The target is a lipoyl domain-containing protein from Comamonadaceae.

Target sequence: MRRELLVPKLGLTMAEGTLVEWMVKPGDAFRADQSIFVIESEKAATEIPAEADGTLLEITAELGATLAVGTVIGFWDDGAAGAGATAGAPSPPTSAQPPAPA

Starting binder: SRELRIIRRALRDPRVARIVRFYERPYREGDSREELREILRLDRRYFERVLSRLGISYEEFLRAMARNPRYRAVFEEPYEIFLELQ

This is the structural model for those sequences.
Amino acid sequence: MRRELLVPKLGLTMAEGTLVEWMVKPGDAFRADQSIFVIESEKAATEIPAEADGTLLEITAELGATLAVGTVIGFWDDGAAGAGATAGAPSPPTSAQPPAPA
Amino acid sequence: SRELRIIRRALRDPRVARIVRFYERPYREGDSREELREILRLDRRYFERVLSRLGISYEEFLRAMARNPRYRAVFEEPYEIFLELQ
């Protein structure tokens, strides 16, 4: 399932944060609790962990941007729509030729 | 000394230097031990990760800063809080 990745509210008075680092890139798989990006508030630079296993699909905000809490900064796939899907989808096939006629 | 070498190596890294500046800033509101405890909680993973990439233990860095005459006014209380949280 495609889900939004948002600037989180890290404290009661936080209205905005600065996106300072990505720790994964589009196409990367990640595990629950794995750090995905870093938000800088007035007080601290904080790693933001993934809430579930998933894959980062795209990034929609620039590094260094100061963004309001709740701003969409990317999208990720949690795999929920494909529950029970097998891992390790095959690579595109290499051409295999049938035996040549004698 | 070992502690001085740790501090010099760590502060050369711009990410460490930036984190240290957060601790050096005066807080006009909520300048309490509880606010400092929250700051340590919020930055622990990132701070530790950046130091780890430099081969520096988080505890060792905090201890070195708390014992250094230049930085102890800023880091003595953070180090005490770190010890309480262990």
């Amino acid at each position: 399932m495609r889900r939004e990745l948002l600037v989180p509210k890290l404290g009661l008075t936080m209205a905005e944060g600065t996106l300072v680092e990505w720790m994964v890139k589009p196409g990367d798989a990640f595990r629950a609790d794995q750090s995905i990006f870093v938000i800088e508030s007035e007080k601290a630079a904080t790693e933001i962990p993934a809430e579930a296993d998933g894959t980062l699909l795209e990034i929609t905000a620039e590094l260094g941007a100061t963004l309001a809490v709740g701003t969409v900064i990317g999208f990720w796939d949690d795999g929920a729509a494909g529950a029970g899907a097998t891992a390790g989808a095959p690579s595109p096939p290499t051409s295999a030729q049938p035996p040549a006629p004698a | 000394s070992r502690e001085l070498r740790i501090i010099r190596r760590a502060l050369r890294d711009p990410r460490v230097a930036r984190i240290v500046r957060f601790y050096e800033r005066p807080y006009r509101e909520g300048d309490s031990r509880e606010e400092l405890r929250e700051i340590l909680r919020l930055d622990r993973r990132y701070f530790e990760r950046v130091l780890s990439r430099l081969g520096i233990s988080y505890e060792e860095f905090l201890r070195a800063m708390a014992r250094n005459p230049r930085y102890r006014a800023v880091f003595e209380e953070p180090y005490e809080i770190f010890l309480e949280l262990q």

All structures here are predicted, and each outcome comes from a computed assessment of the interface rather than a measurement.

Problem 1. Is the binder improved by methionine in place of Phe22, phenylalanine in place of Tyr27, lysine in place of Arg49 and proline in place of Arg53? Phe22, on helix 2, rests against target Glu40, Glu42, Lys43 and Ala44, while Tyr27 has no lasting contact. On helix 3, Arg49 touches target Met23 and forms a salt bridge with Glu47, and Arg53 forms one with target Glu21.

Solution. It appears not. Predicted binding falls far below that of the reference, the best design so far, which remains the starting binder. The variant cannot be placed reliably. Losing the ring or putting proline in a helix could be responsible, but this round cannot separate the causes.

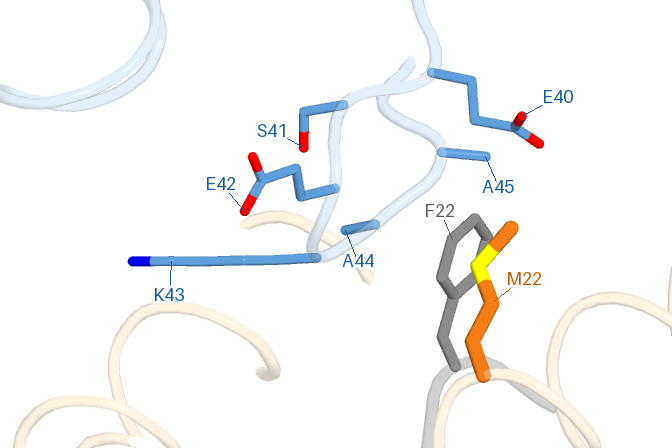
Methionine in place of Phe22, overlaid on the earlier pose near target Glu40 to Ala45; close-ups show old side chains gray, new ones orange and target residues blue. In every panel, a dashed line is a polar contact in that particular model; the description keeps to bonds found in a majority of the models.

Problem 2. Would tyrosine in place of Asp43, isoleucine in place of Arg45 and threonine in place of Arg53, all on helix 3, mature affinity? Asp43 grazes target Ala44 and Ala45. Arg45 binds the backbone and charge of target Asp33 and lies against Glu47, and Arg53 pairs with target Glu21.

Solution. No, predicted affinity erodes sharply, and the reference stands. No dependable pose emerges. Removing two positive charges that face acidic residues is a plausible cause.

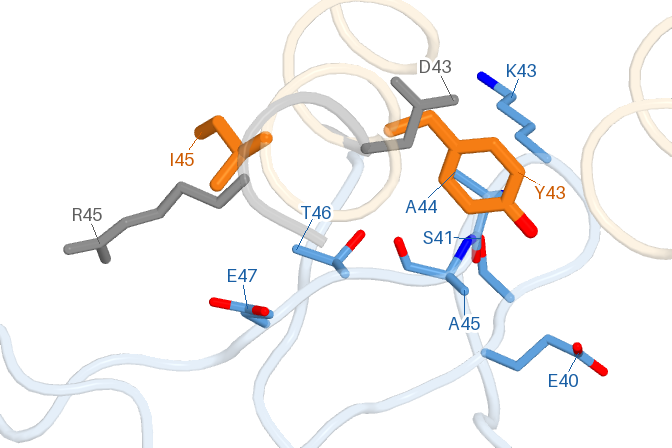
Isoleucine in place of Arg45 and tyrosine in place of Asp43, overlaid on the earlier pose near target Lys43 to Glu47.

Problem 3. Could glutamate in place of Tyr27 give the binder a tighter hold? This helix 2 tyrosine makes no regular contact with the target.

Solution. Yes, the predicted hold is tighter, and the variant becomes the reference. Glu27 makes no regular contact either, but binder Arg25 now lies against target Glu42. The benefit may be indirect, through a small adjustment of helix 2.

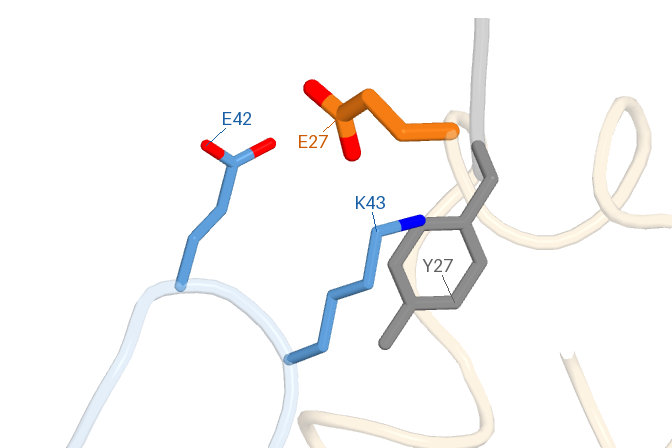
Glutamate in place of Tyr27, with target Glu42 and Lys43.

Problem 4. Tell me whether asparagine in place of Asp43 affects binding. The aspartate only brushes target Ala44, Ala45 and Thr46.

Solution. It seems to: predicted binding weakens, so the reference is kept. Asn43 fits against target Ala44 and hydrogen-bonds to the Ala45 backbone. Binder Arg49 gains a salt bridge to target Glu21, while binder Tyr46 loses its hydrogen bond to that glutamate. The loss may outweigh the gains.

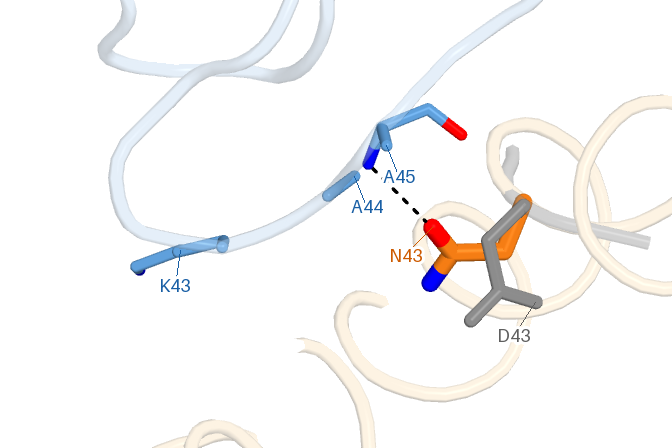
Asparagine in place of Asp43, with target Lys43, Ala44 and Ala45.

Problem 5. Is the binder improved by glycine in place of Ala10, asparagine in place of Asp43 and glutamate in place of Leu85? Ala10 on helix 1 and Leu85 on helix 5 do not engage the target, and Asp43 skims target Ala44 to Thr46.

Solution. It appears so: predicted binding improves, and all three replacements enter the reference. Asn43 hydrogen-bonds to the backbones of target Lys43 and Ala45 and lies against Ala44. Binder Leu42 also reaches target Ala44, while Arg25 stops resting against target Glu42. An amide can donate hydrogen bonds that aspartate cannot, yet asparagine alone fared worse. The gain seems to involve one or both of the other replacements, though neither touches the target.

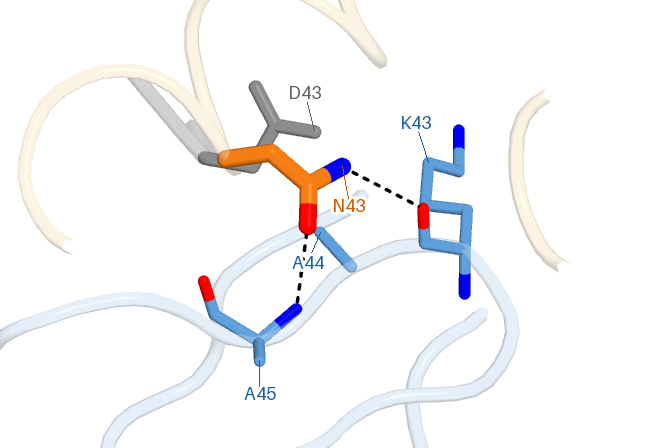
Asparagine in place of Asp43, shown beside target Lys43 to Ala45.

Problem 6. Would glutamine in place of Arg15, isoleucine in place of Phe22 and tryptophan in place of Ile39 count as affinity-maturing? Arg15 on helix 2 pairs with target Glu21, Phe22 covers target Glu40 and Glu42 to Ala45, and Ile39 on helix 3 meets target Lys43.

Solution. No, computed affinity drops steeply, and the reference is unchanged. The binder's position becomes uncertain. A lost charge, a lost ring and added bulk near target Lys43 could each contribute.

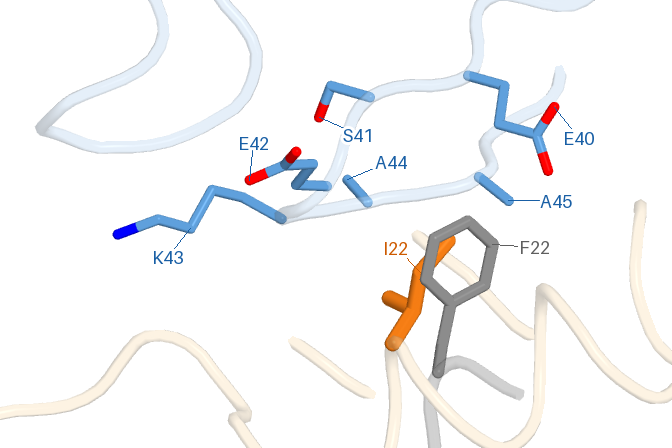
Isoleucine in place of Phe22, with target Glu40 to Ala45.

Problem 7. Could aspartate in place of Arg25, histidine in place of Arg45 and valine in place of Tyr46 tighten the hold? Arg25 on helix 2 hydrogen-bonds to the backbone of target Glu42, and Arg45 binds target Asp33, Ser35 and Glu47. Tyr46 on helix 3 hydrogen-bonds to target Glu21 and lies against it, Met23, Val38, Ala45 and Glu47.

Solution. No, the modelled hold is far looser, and the reference stays. No trustworthy complex is found. The variant gives up positive charge and a broad aromatic surface, probably both useful here.

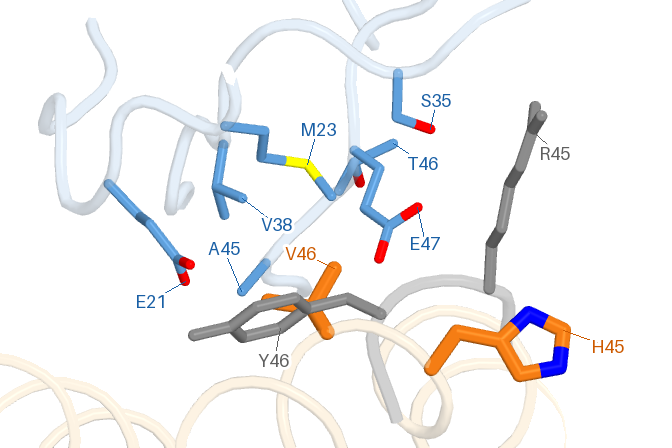
Valine in place of Tyr46 and histidine in place of Arg45, with target Glu21, Met23, Ser35, Val38 and Glu47.

Problem 8. Tell me whether glutamate in place of Phe22 affects binding. The ring lies across target Glu40 and Glu42 to Ala45.

Solution. It seems to: predicted binding weakens greatly, and Phe22 stays. Glu22 only grazes target Glu42. Binder Asn43, Arg45 and Tyr46 lose bonds to target Lys43, Glu47 and Glu21, respectively. Binder Arg28 comes close to the like-charged target Lys43, though Arg49 gains a salt bridge to target Glu21. The ring probably seats the binder on this loop, which an acid among acids does poorly.

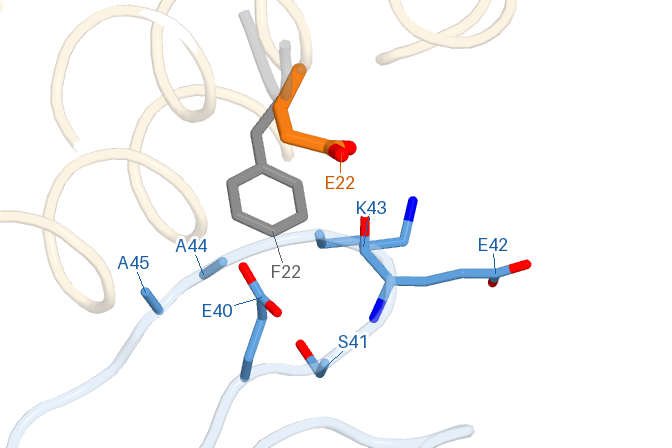
Glutamate in place of Phe22, with target Glu40 to Ala45.

Problem 9. Is the binder improved by tryptophan in place of Tyr46? The tyrosine hydrogen-bonds to target Glu21 and fits against Met23, Val38, Ala45 and Glu47.

Solution. It appears not; predicted binding worsens greatly, and Tyr46 stays. The variant has no reliable placement. Being aromatic is apparently not enough: tryptophan is bulkier and lacks the hydroxyl that reaches target Glu21.

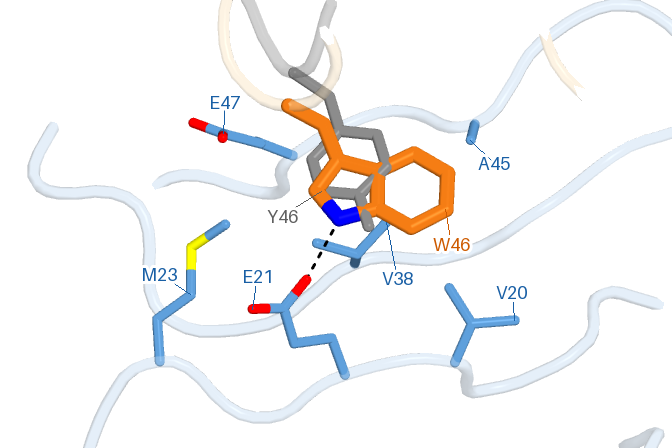
Tryptophan in place of Tyr46, with target Glu21, Met23, Val38, Ala45 and Glu47.

Problem 10. Would phenylalanine in place of Tyr23, alanine in place of Pro26 and histidine in place of Phe82 mature affinity? The first two sit on helix 2 and the third on helix 5, all without sustained target contact.

Solution. Yes, predicted affinity rises, and this becomes the reference. The new residues also stay off the target, so contacts do not explain the gain. Alanine suits a helix better than proline, but its share cannot be isolated.

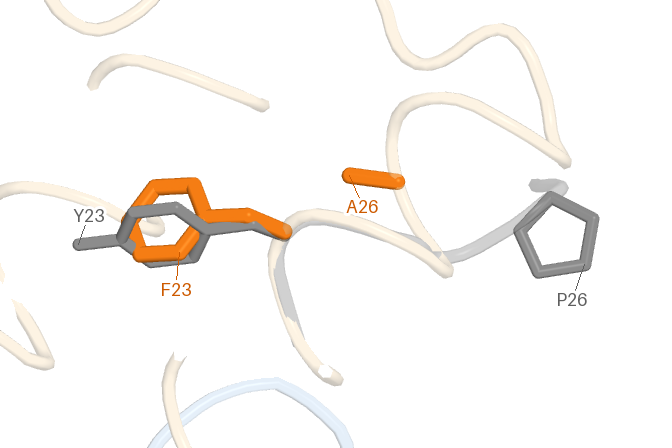
Phenylalanine in place of Tyr23 and alanine in place of Pro26, with no target residue near enough to draw.

Problem 11. Could glutamate in place of Arg15, aspartate in place of Glu38, alanine in place of Leu42 and leucine in place of Asn43 give a tighter hold? Arg15 now only brushes target Glu21, as Glu38 on helix 3 does target Leu10. Leu42 and Asn43 both touch target Ala44. Leu42's backbone bonds to target Thr46, and Asn43 bonds to the backbones of target Lys43 and Ala45.

Solution. No, a much looser hold is predicted, and the reference remains. The pose is unresolved. Leucine cannot make an amide's hydrogen bonds, alanine offers less surface, and Glu15 may repel target Glu21.

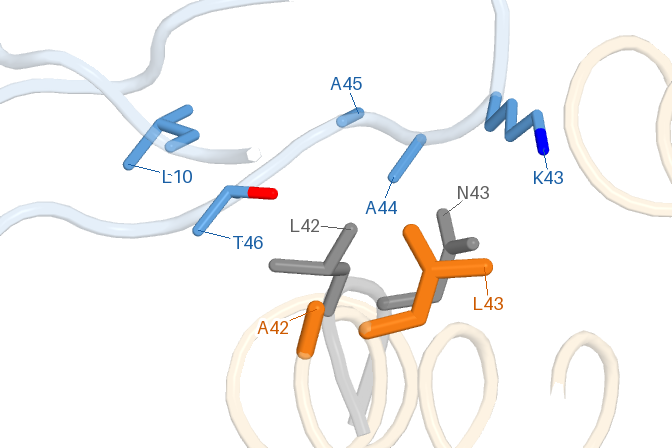
Alanine in place of Leu42 and leucine in place of Asn43, overlaid on the earlier pose near target Leu10 and Lys43 to Thr46.

Problem 12. Tell me whether glycine in place of Ser52 affects binding. This helix 3 serine has no consistent target contact.

Solution. It doesn't appear to: predicted binding is about the same, and the reference keeps serine. Gly52 also stays clear of the target, so there is probably little to gain or lose.

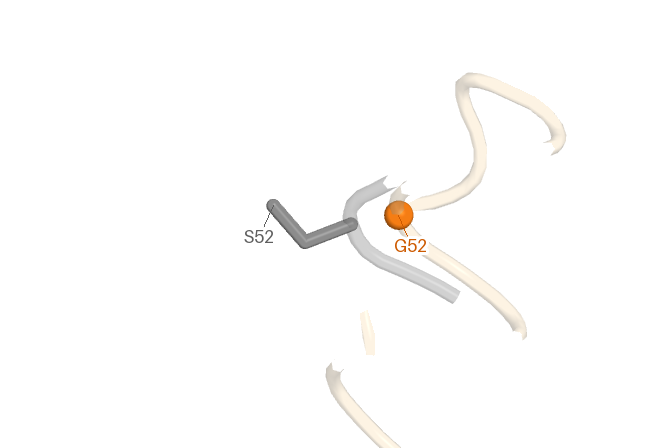
Glycine in place of Ser52, with no target residue near enough to draw.

Problem 13. Is the binder improved by valine alone in place of Tyr46? The tyrosine still bonds to target Glu21 and covers Met23, Val38, Ala45 and Glu47.

Solution. It appears not; computed binding is far worse, and the reference holds. No credible pose is found. Valine is probably too short to cover the patch and cannot bond to target Glu21. With a larger and a smaller residue both faring poorly, the fit looks specific to tyrosine.

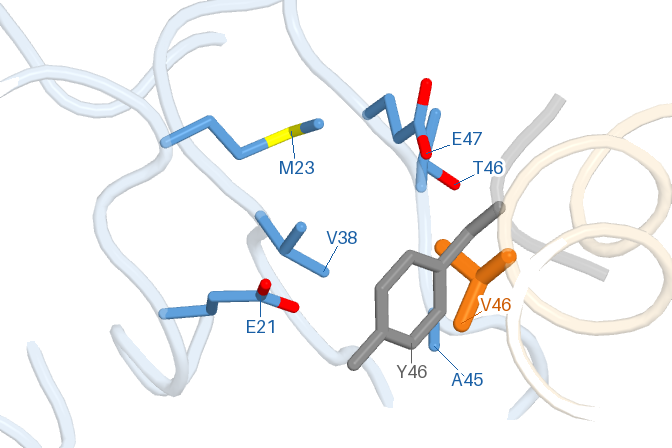
Valine in place of Tyr46, with target Glu21, Met23, Val38 and Ala45 to Glu47.

Problem 14. Would asparagine in place of Arg15, aspartate in place of Glu38, arginine in place of Tyr46 and leucine in place of Arg49 be affinity-maturing? Arg15 and Glu38 skim target Glu21 and Leu10, respectively. Tyr46 spans the patch around target Val38, and Arg49 touches target Met23 and pairs with Glu47.

Solution. No, predicted affinity erodes heavily, leaving the reference in place. The complex cannot be modelled with confidence. Arginine at 46 may suit the nearby acids but probably cannot mimic the ring, and Leu49 forms no salt bridge.

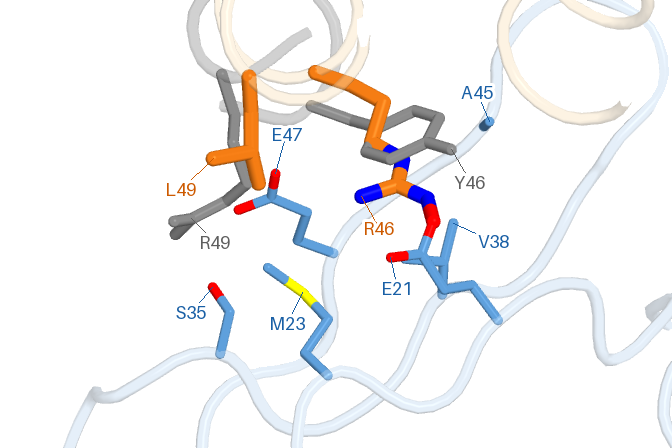
Arginine in place of Tyr46 and leucine in place of Arg49, with target Glu21, Met23, Val38 and Glu47.

Problem 15. Could tyrosine in place of Leu40, lysine in place of Arg44, alanine in place of Glu48 and aspartate in place of Asn68 tighten the hold? The first three are on helix 3 and the last is in a loop, and none keeps contact with the target.

Solution. Yes, a tighter hold is predicted, and all four join the reference. They remain off the target, while binder Arg25 regains its hydrogen bond to the backbone of target Glu42. The effect is presumably indirect, and no single replacement can be credited.

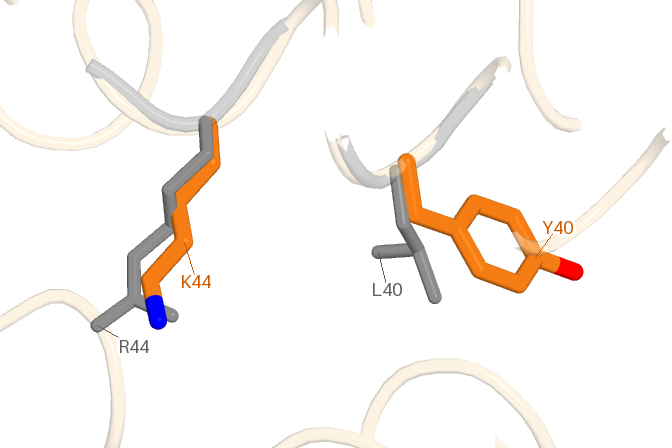
Tyrosine in place of Leu40 and lysine in place of Arg44, with no target residue near enough to draw.

Problem 16. Tell me whether valine in place of Arg15, glutamate in place of Phe22, threonine in place of Ile39 and valine in place of Asn43 affect binding. Arg15 grazes target Glu21. The other three gather around target Lys43, with Phe22 and Ile39 resting on it and Asn43 bonding to its backbone.

Solution. They seem to: predicted binding weakens sharply, and none is kept. The variant finds no convincing pose. Glu22 was very costly alone in round 8 and may be enough to explain this.

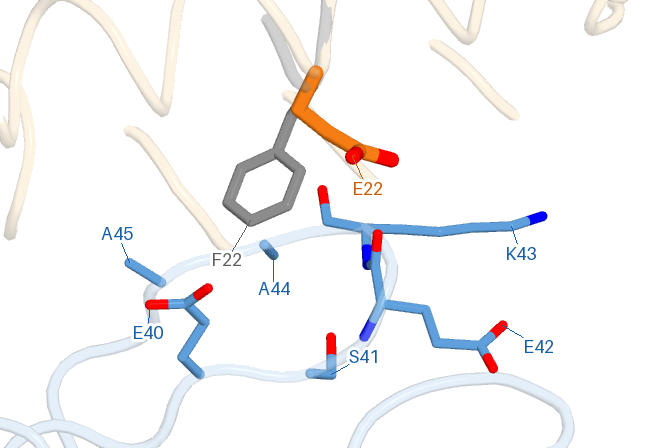
Glutamate in place of Phe22, overlaid on the earlier pose near target Glu40 to Ala45.

Problem 17. Is the binder improved by valine in place of Phe22? The ring contacts target Glu40, Glu42, Lys43 and Ala44.

Solution. It appears not; modelled binding is much worse, and the reference is retained. Val22 reaches only target Lys43, and binder Ile39 loses its contact with that lysine. A nonpolar side chain seems insufficient without the ring's reach and flat face.

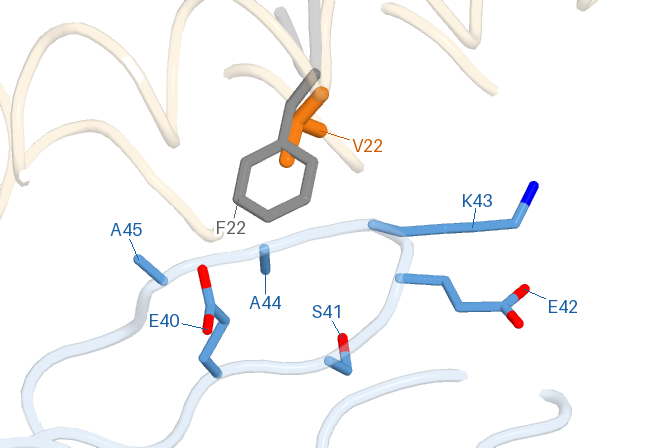
Valine in place of Phe22, with target Glu40 to Ala45.

Problem 18. Would asparagine in place of Arg15, lysine in place of Arg45 and leucine in place of Tyr46 mature affinity? Arg15 lightly touches target Glu21. Arg45 hydrogen-bonds to target Ser35 and the Asp33 backbone and pairs with Glu47, while Tyr46 bonds to target Glu21 and covers the Val38 patch.

Solution. No, expected affinity falls a long way, and the reference stands. No pose is well supported. Lysine keeps the charge but not arginine's branched set of hydrogen-bond donors, and losing the tyrosine could suffice by itself.

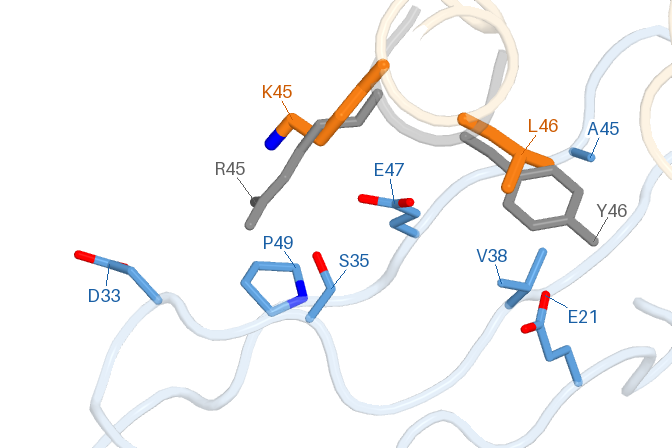
Leucine in place of Tyr46 and lysine in place of Arg45, with target Glu21, Asp33, Ser35, Val38 and Glu47.

Problem 19. Could glutamate in place of Arg18, asparagine in place of Arg25, asparagine in place of Tyr46 and aspartate in place of Arg53 give a tighter hold? Arg18 on helix 2 pairs with target Glu40, and Arg25 bonds to the backbone of target Glu42. Tyr46 and Arg53 both bind target Glu21.

Solution. No, the predicted hold is far looser, and the reference is unchanged. The binder cannot be positioned reliably. Two salt bridges likely turn into repulsions, on top of the loss of the tyrosine ring.

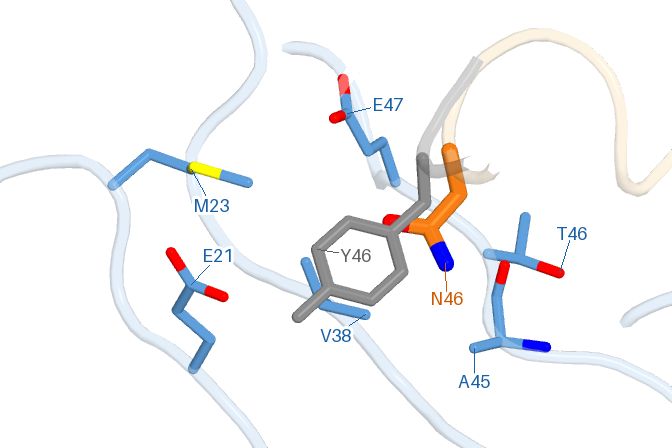
Asparagine in place of Tyr46, overlaid on the earlier pose near target Glu21, Met23, Val38 and Glu47.

The best design is that of round 15, which carries the replacements from rounds 3, 5, 10 and 15. It has a confidently modelled interface and is predicted to bind far better than the starting binder.

Final binder: SRELRIIRRGLRDPRVARIVRFFERAEREGDSREELREIYRLNKRYFARVLSRLGISYEEFLRAMARDPRYRAVFEEPYEIHLEEQ

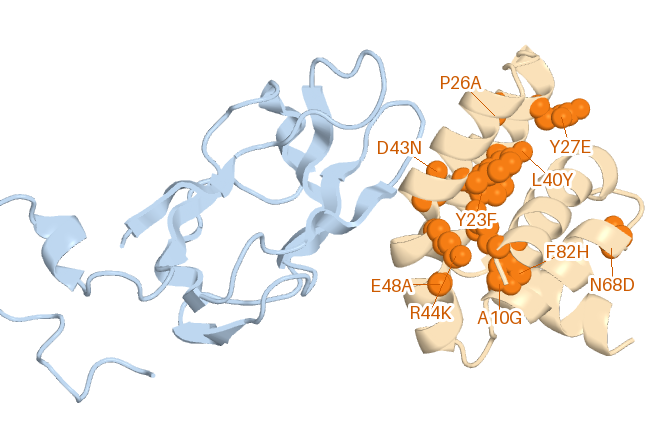
The final complex, with the target pale blue, the binder pale orange and side chains that differ from the start as orange spheres.

For this target, the predictions favor two aromatic anchors. Binder Phe22 lays a broad ring over target Glu40 and the Glu42 to Ala44 loop. Binder Tyr46 covers target Met23, Val38, Ala45 and Glu47 while hydrogen-bonding to Glu21. Single replacements at either position are very costly in the models.

Around these anchors, the predictions favor arginines facing the target's acids: binder Arg18 at Glu40, Arg25 at the Glu42 backbone, Arg45 and Arg49 at Glu47, and Arg53 at Glu21. The evidence here is less direct, since none is replaced alone. Binder Ile39 supplies a nonpolar contact to target Lys43, and Leu42 a backbone hydrogen bond to target Thr46. The amide of binder Asn43 suits the target's exposed backbone, though it appears in an improved design only alongside other replacements.

The predictions argue against a small or acidic residue at binder position 22, a larger or smaller substitute for Tyr46, and probably acids in place of the interface arginines. They favor keeping these contacts and varying the positions behind them, where every carried replacement except Asn43 lies.